# Designing a minibinder against Pneumocystis POP5

The target is ribonuclease P/MRP protein subunit POP5 from Pneumocystis.

Target sequence: MVRFKSRYIVFQIFQENQLISTLFNTNWTEHKPFIPIKLSDKLTTLTSHNLLNLIKEHVYLNFGDWGQGLIAASLNIKYYSPATHTGIIRVSRQHYRLVWAVLTFIKTIQDQPILIRVLRINGTIKKAKMFLIQRNQDLLIKEKFRKNI

Starting binder sequence: QERRRRRERWERLAERLEEFMEENEMPPSVQTFLREFAASMEGTEIDENESPEEEYVEFIELLREIMERRRRQ

Co-folded model of the target and the binder:
Amino acid sequence: MVRFKSRYIVFQIFQENQLISTLFNTNWTEHKPFIPIKLSDKLTTLTSHNLLNLIKEHVYLNFGDWGQGLIAASLNIKYYSPATHTGIIRVSRQHYRLVWAVLTFIKTIQDQPILIRVLRINGTIKKAKMFLIQRNQDLLIKEKFRKNI
Amino acid sequence: QERRRRRERWERLAERLEEFMEENEMPPSVQTFLREFAASMEGTEIDENESPEEEYVEFIELLREIMERRRRQ
């Protein structure tokens, strides 16, 4: 009887100024658009390895040895793009919500205020990769239109 | 149809969360974290279905573990 299944958490890390200019479009004077998303990437040394260790640290801080025991065998970062700060985390079906909560609780990375947004939960790596590829293509199209104005 | 059922599930979960936080007199910072996590769950599409009842039970159990860990600090 096969019991082990994985979930794939698709996420993006937003830095403080990205949240202001990208997510809400809150500039009430539309004649002066906000500074572009790429205005100053302050997470240039963030890697999948550093991020995995940070997540494990927060699992321990919030859930102790109990939490680390639950996710230790399954938790892995399958993809991380430094250019877009997007990625895919694999974790067991049974405990992926624990990792999801930890992602929400992380508020700083390398002393930078950030928000980790979970974009989608997929049951296979193929679906997770396709979602992220399509989303990245859509974002690039929107950025080109913005620059041409 | 599915968006309505998801919204109704979320509304029940949000009510349970507020009751849970009030009953346990949680610190404001913990309440903020829990509300943010709940909002992330509501706003995120999950490709593979689980039983809605099991999802709520697992969420509440996770909240209890968070509270126990915070209290022991």

The structures and binding effects here are all model predictions, and experiments might show something different.

Round 1. Swapping L34F, T44V and R70M into the starting design gives a better predicted binder, which becomes the template. In the binder's loop, Val44 keeps threonine's place against target Trp100, Val118 and Arg120 but gives up a hydrogen bond to the Val118 backbone. Met70, on helix 3, drops a bond to target Asn62, and Phe34, on helix 2, makes no lasting contact. Valine plausibly suits its largely nonpolar surroundings, though the three swaps cannot be separated.

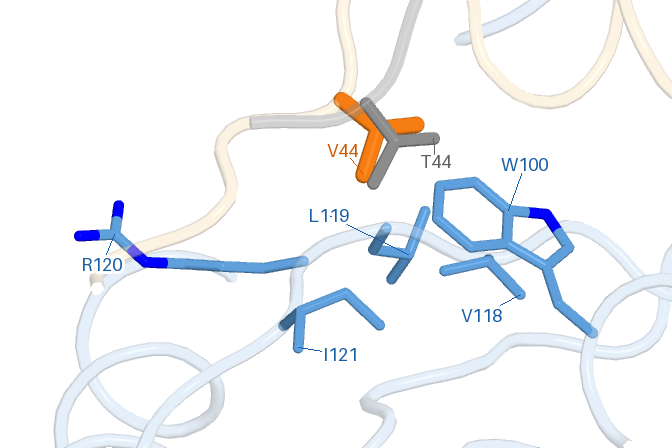
T44V, with the old side chain in gray, the new one in orange and target residues, including Trp100, Val118 and Arg120, in blue. These views use one predicted model apiece and draw its polar contacts as dashes; some don't hold up in repeat predictions, and the text doesn't count them.

Round 2. F37L, V44A, D47E and R69K together make a much poorer predicted binder. Leu37 still meets target Trp100 and Ala101, but Ala44 no longer reaches target Arg120. Glu47 keeps its charge yet loses aspartate's salt bridges to target Arg120 and Lys127, while Lys69 leaves target Phe63 and Trp66 for Asn62. Thinner packing and lost charge pairing may both contribute.

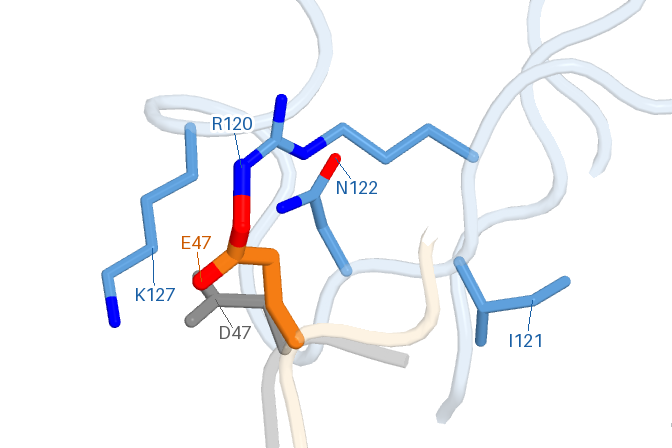
D47E beside target Arg120, Ile121, Asn122 and Lys127.

Round 3. With I46Y and R69E, the design is a poorer predicted binder. Tyr46 stays against target Ile121 and adds a hydrogen bond from its backbone to target Arg120. Glu69 keeps target Trp66 but loses arginine's hold on Phe63. The binder shifts, and its loop trades bonds: Glu45 gains one to the backbone of target Leu119, while Asp47 moves from target Ile121 to Gly123.

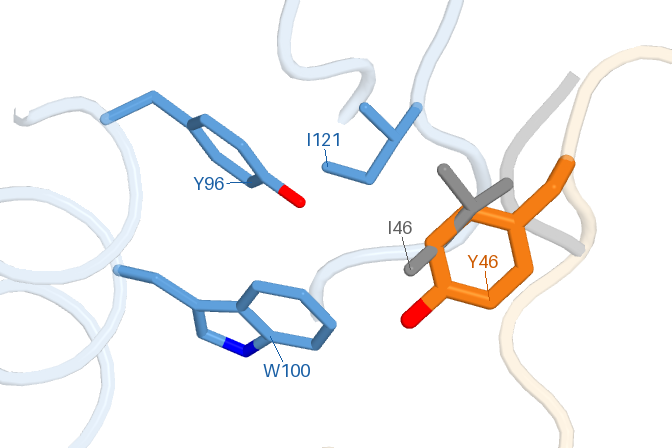
I46Y with target Tyr96, Trp100 and Ile121.

Round 4. Pairing I46Y with F59W also yields a poorer predicted binder. Trp59, on helix 3, lies against target Arg97, which phenylalanine only grazed, but Tyr46 finds no stable partner. The binder moves, and helix 2 loses the salt bridge from Glu36 to target Lys107 and the contact of Phe37 with target Ala101. The added bulk may be unsettling the wider fit.

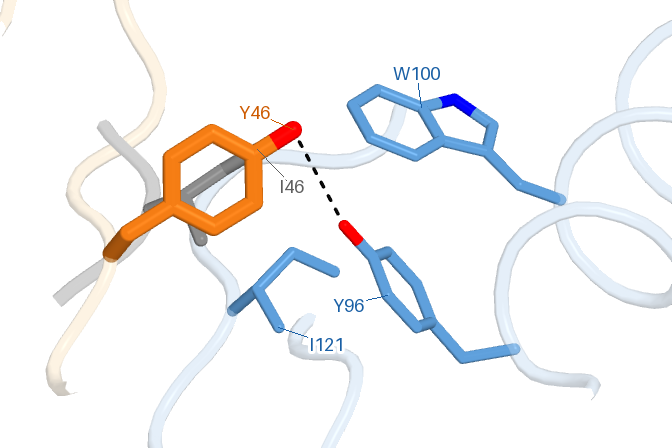
I46Y near target Tyr96, Trp100 and Ile121.

Round 5. A39N and E48K produce a poorer predicted binder. Position 39 has no regular partner before or after. Lys48, in the loop, remains beside target Arg7 and Gly123 but lacks glutamate's hydrogen bond to the Gly123 backbone. Placing a positive charge next to an arginine is a likely further cost.

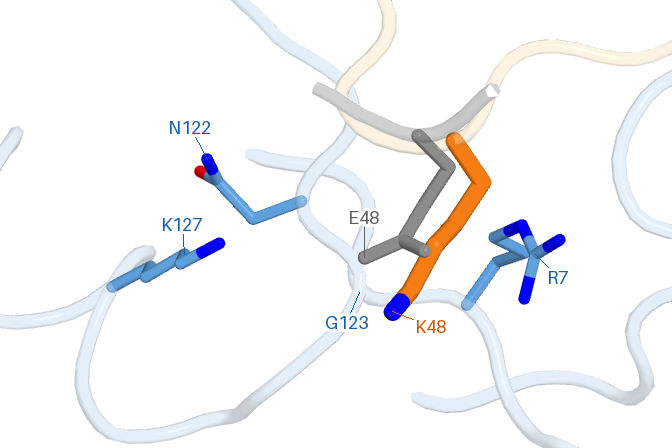
E48K among target Arg7, Asn122, Gly123 and Lys127.

Round 6. The variant carrying V44F and E58P is a much poorer predicted binder. It cannot be placed reliably on the target, so its new contacts are unknown. Proline removes the charge that paired Glu58 with target Arg93 and Arg97 and probably distorts helix 3, while a rigid phenyl ring may crowd the site valine occupied.

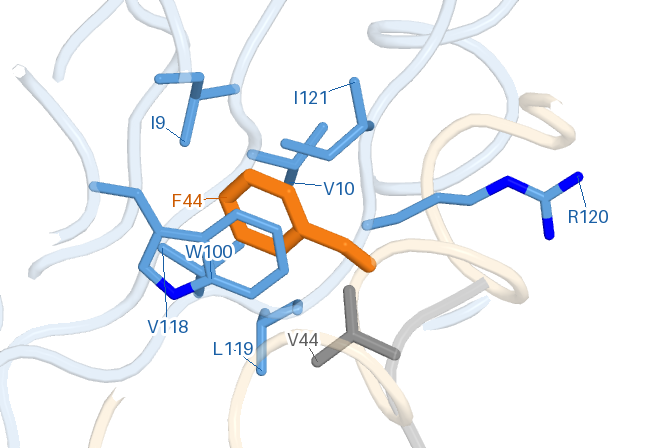
V44F, with the variant superimposed on the template's pose, near target Trp100, Val118, Arg120 and Ile121.

Round 7. Q1S, F33K, I46Y and R69E give a better predicted binder, and all four pass into the template. Lys33, on helix 2, still rests on target Phe105 and adds a hydrogen bond to Asn62, as its long carbon chain and polar tip allow. Binder Phe34 now reaches Phe105 too. Tyr46 and Glu69 repeat their contacts from round 3, a design that lacked only Q1S and F33K. Since Ser1 stays off the target, Lys33 is the likelier reason for the reversal.

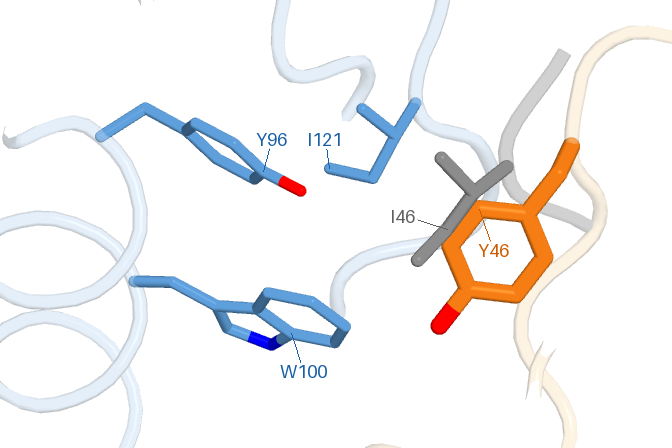
I46Y alongside target Tyr96, Trp100 and Ile121.

Round 8. Three swaps on helix 2, K33W, F34W and E36D, leave a poorer predicted binder. Trp34 spreads across target Phe63, Ala101 and Phe105, but Trp33 loses the bond to target Asn62, and the shorter Asp36 falls out of its salt bridge with target Lys107. The extra aromatic surface apparently does not repay those polar losses.

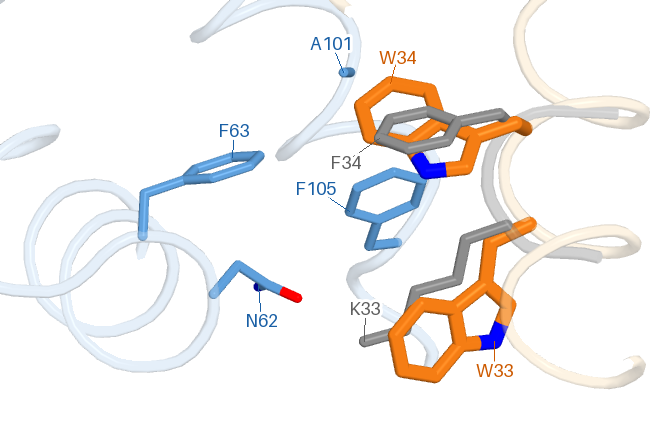
F34W and K33W with target Asn62, Phe63, Ala101 and Phe105.

Round 9. Combining A39V, E55R and I66Q results in a poorer predicted binder. On helix 3, Glu55 had a hydrogen bond to target Tyr96 and a salt bridge to Arg97; arginine loses both and brings like charges together. Polar Gln66 keeps target Phe63 but not Trp66, and Val39 loses a faint contact with target Trp28. The binder shifts, with the charge reversal a reasonable suspect.

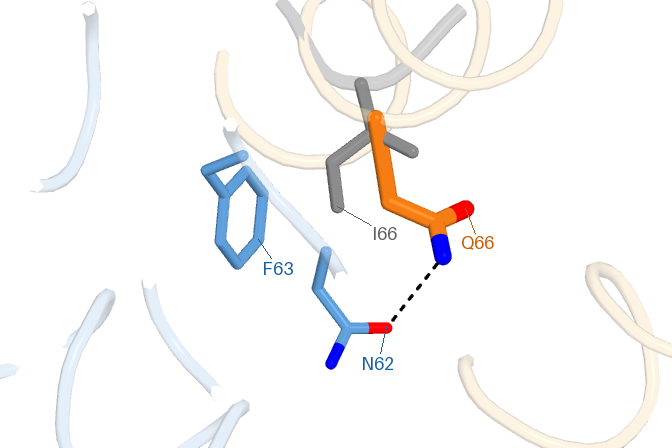
I66Q, with the old binder superimposed on the new pose, beside target Asn62 and Phe63.

Round 10. R3E, K33M and I66V make a much poorer predicted binder. Met33 holds target Phe105 but loses the bond to Asn62. Val66 still sits on target Phe63 and Trp66, and position 3, on helix 1, stays out of the interface. These modest changes do not explain so large a drop.

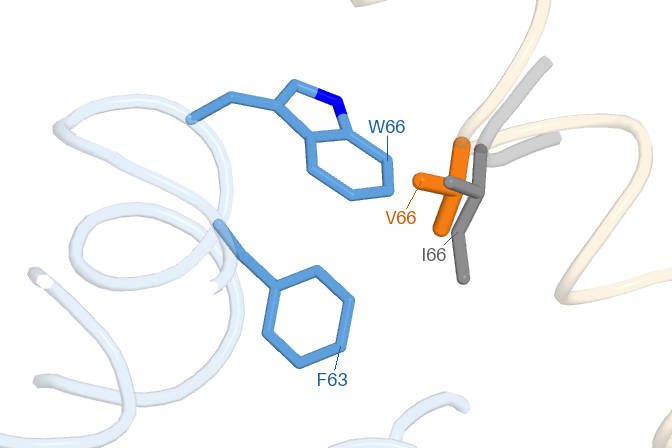
I66V against target Phe63 and Trp66.

Round 11. With E54D and Y56L, the design is a much better predicted binder and becomes the template. Neither helix 3 position has a persistent target contact, before or after. Binder Glu55, between them, gains contact with target Trp100, while loop residues Glu45 and Tyr46 let go of target Ile121. The contacts leave the size of the gain unexplained; an indirect effect on how helix 3 sits is possible.

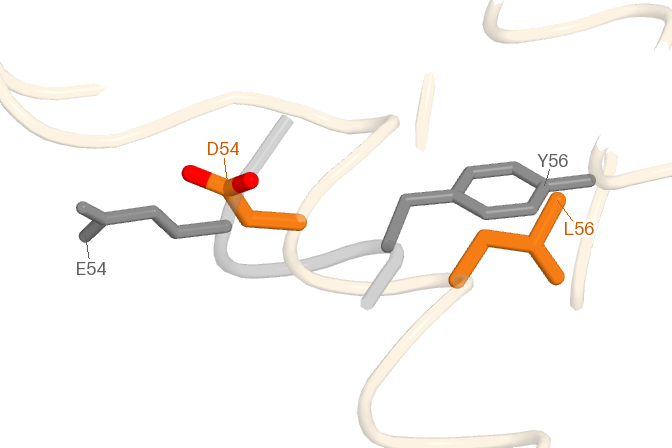
E54D and Y56L, with no target residue near enough to be drawn.

Round 12. After W10F and I66V, the design is about as good a predicted binder as the template, which stays. Phe10, on helix 1, picks up target Trp28, Val66 keeps target Phe63 and Trp66, and binder Ser40 loses its hydrogen bond to target Trp100. Valine looks tolerable here, suggesting that it was not the sole trouble in round 10.

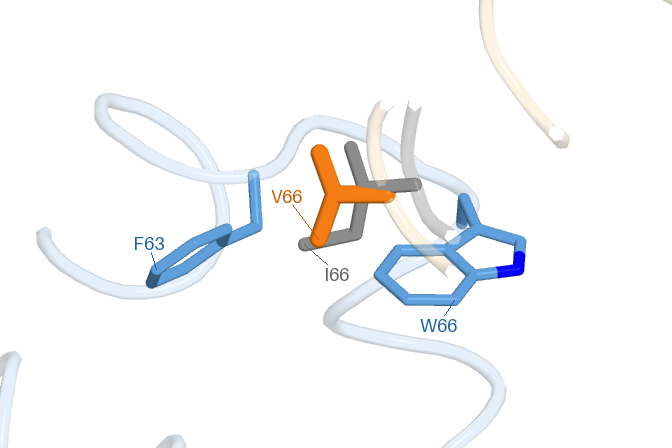
I66V next to target Phe63 and Trp66.

Round 13. K33V, E36D, E55H and E58S add up to a much poorer predicted binder. Val33 loses the bond to target Asn62, and Asp36 pairs with target Lys107 alone, where glutamate also reached Arg117. His55 replaces the salt bridge to target Arg97 with a hydrogen bond, and Ser58 still touches that arginine. Removing both acids from around a positive residue is probably part of the cost.

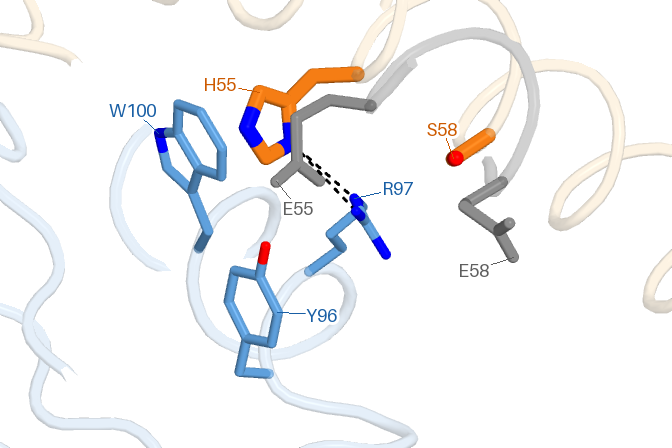
E55H and E58S with target Tyr96, Arg97 and Trp100.

Round 14. Introducing E36Q, V44R and D47K likewise gives a much poorer predicted binder. Gln36 has only a hydrogen bond to target Lys107 in place of its salt bridges. Arg44 meets target Trp100 and Ile121 but leaves Val118 and Arg120, and Lys47 loses the salt bridge to target Arg120. Each swap makes the binder more positive, which should suit this basic surface badly.

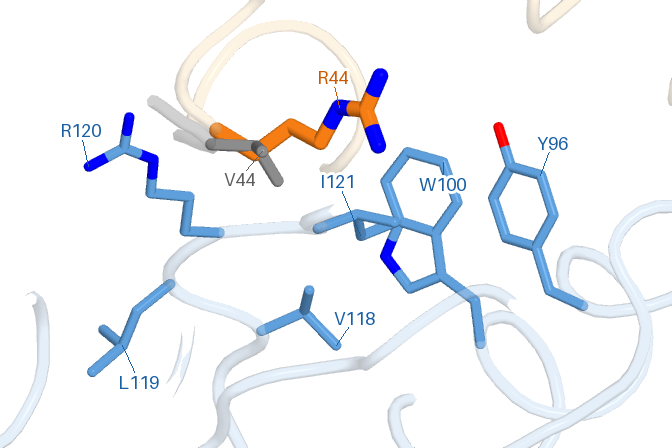
V44R amid target Trp100, Val118, Arg120 and Ile121.

Round 15. The E45P and E58D variant is a much poorer predicted binder. Glu45 had a backbone bond to target Leu119, a salt bridge to Arg120 and contact with Phe131. Proline, lacking both charge and an amide hydrogen, loses these and bonds instead to the backbone of target Ile121 as the binder shifts. Asp58 gains a salt bridge to target Arg97, so suspicion falls mainly on the proline.

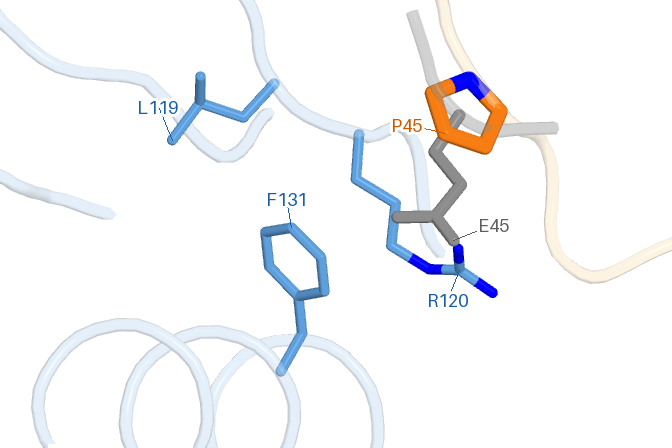
E45P beside target Leu119, Arg120 and Phe131.

Round 16. V30Q, K33M and M70R give a comparable predicted binder, and the template is kept. Met33 again holds target Phe105 without bonding to Asn62, which Gln30 and Arg70 merely brush. Binder Phe37 gains target Thr104, while Ser40 loses its bond to target Trp100. Either the Lys33 hydrogen bond is dispensable or the other changes compensate.

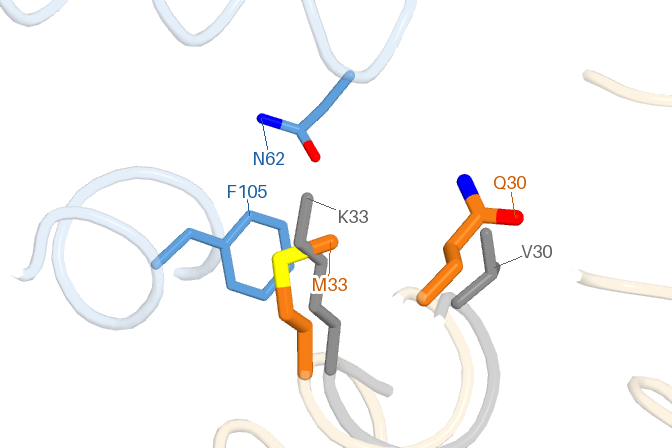
K33M and V30Q with target Asn62 and Phe105.

Round 17. With E36F and V44M, the design is neither a clearly better nor a poorer predicted binder, so neither swap is retained. Phe36 exchanges its salt bridges for packing against target Phe24, Thr104 and Leu115. Flexible Met44 keeps valine's partners and adds target Leu119 and Ile121, while binder Ser40 again loses its bond. The new packing may roughly balance the polar losses.

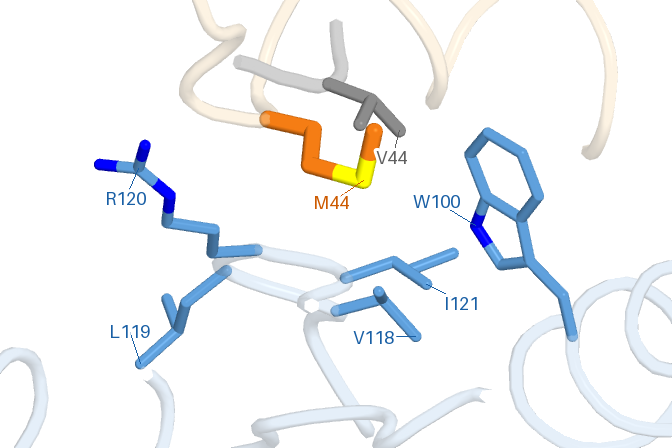
V44M among target Trp100, Val118, Leu119, Arg120 and Ile121.

The best design is the template from round 11, a much better predicted binder than the start, with a confidently modelled interface. It carries Q1S, F33K, L34F, T44V, I46Y, E54D, Y56L, R69E and R70M.

Final binder sequence: SERRRRRERWERLAERLEEFMEENEMPPSVQTKFREFAASMEGVEYDENESPEDELVEFIELLREIMEEMRRQ

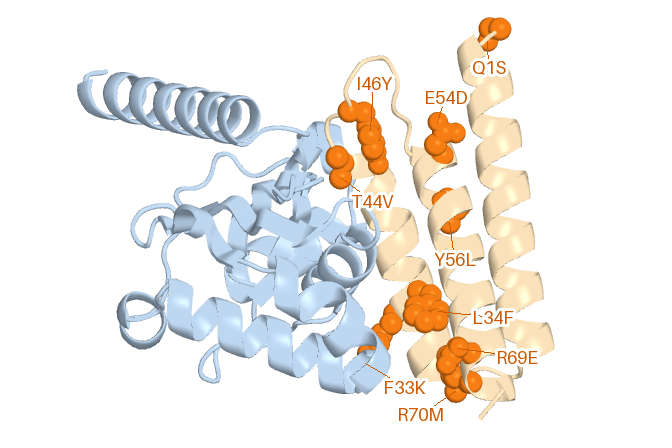
The final complex, with the target in pale blue, the binder in pale orange and side chains that differ from the start as orange spheres.

The predictions favor a binder that covers the target's aromatic residues with nonpolar side chains. Binder Phe37, Met41 and Val44 gather on target Trp100, Phe34 and the stem of Lys33 cover target Phe105, Leu62 meets target Leu98, and Ile66 lies on target Phe63 and Trp66. Position 44 appears to want a medium-sized hydrophobic residue such as valine or methionine; alanine, phenylalanine and arginine occur only in much poorer predicted binders. Asp54 and Leu56 are favored as a pair, despite lying outside the interface.

Around that core, the predictions favor acids facing the target's basic residues: binder Glu45 and Asp47 at target Arg120, Glu55 and Glu58 at target Arg97, and Glu36 at target Lys107 and Arg117, although phenylalanine at 36 is tolerated alongside Met44. They argue against positive charges at binder positions 47, 48 and 55, and against proline at 45 or 58. Because every round combines swaps, these preferences for individual positions remain inferences.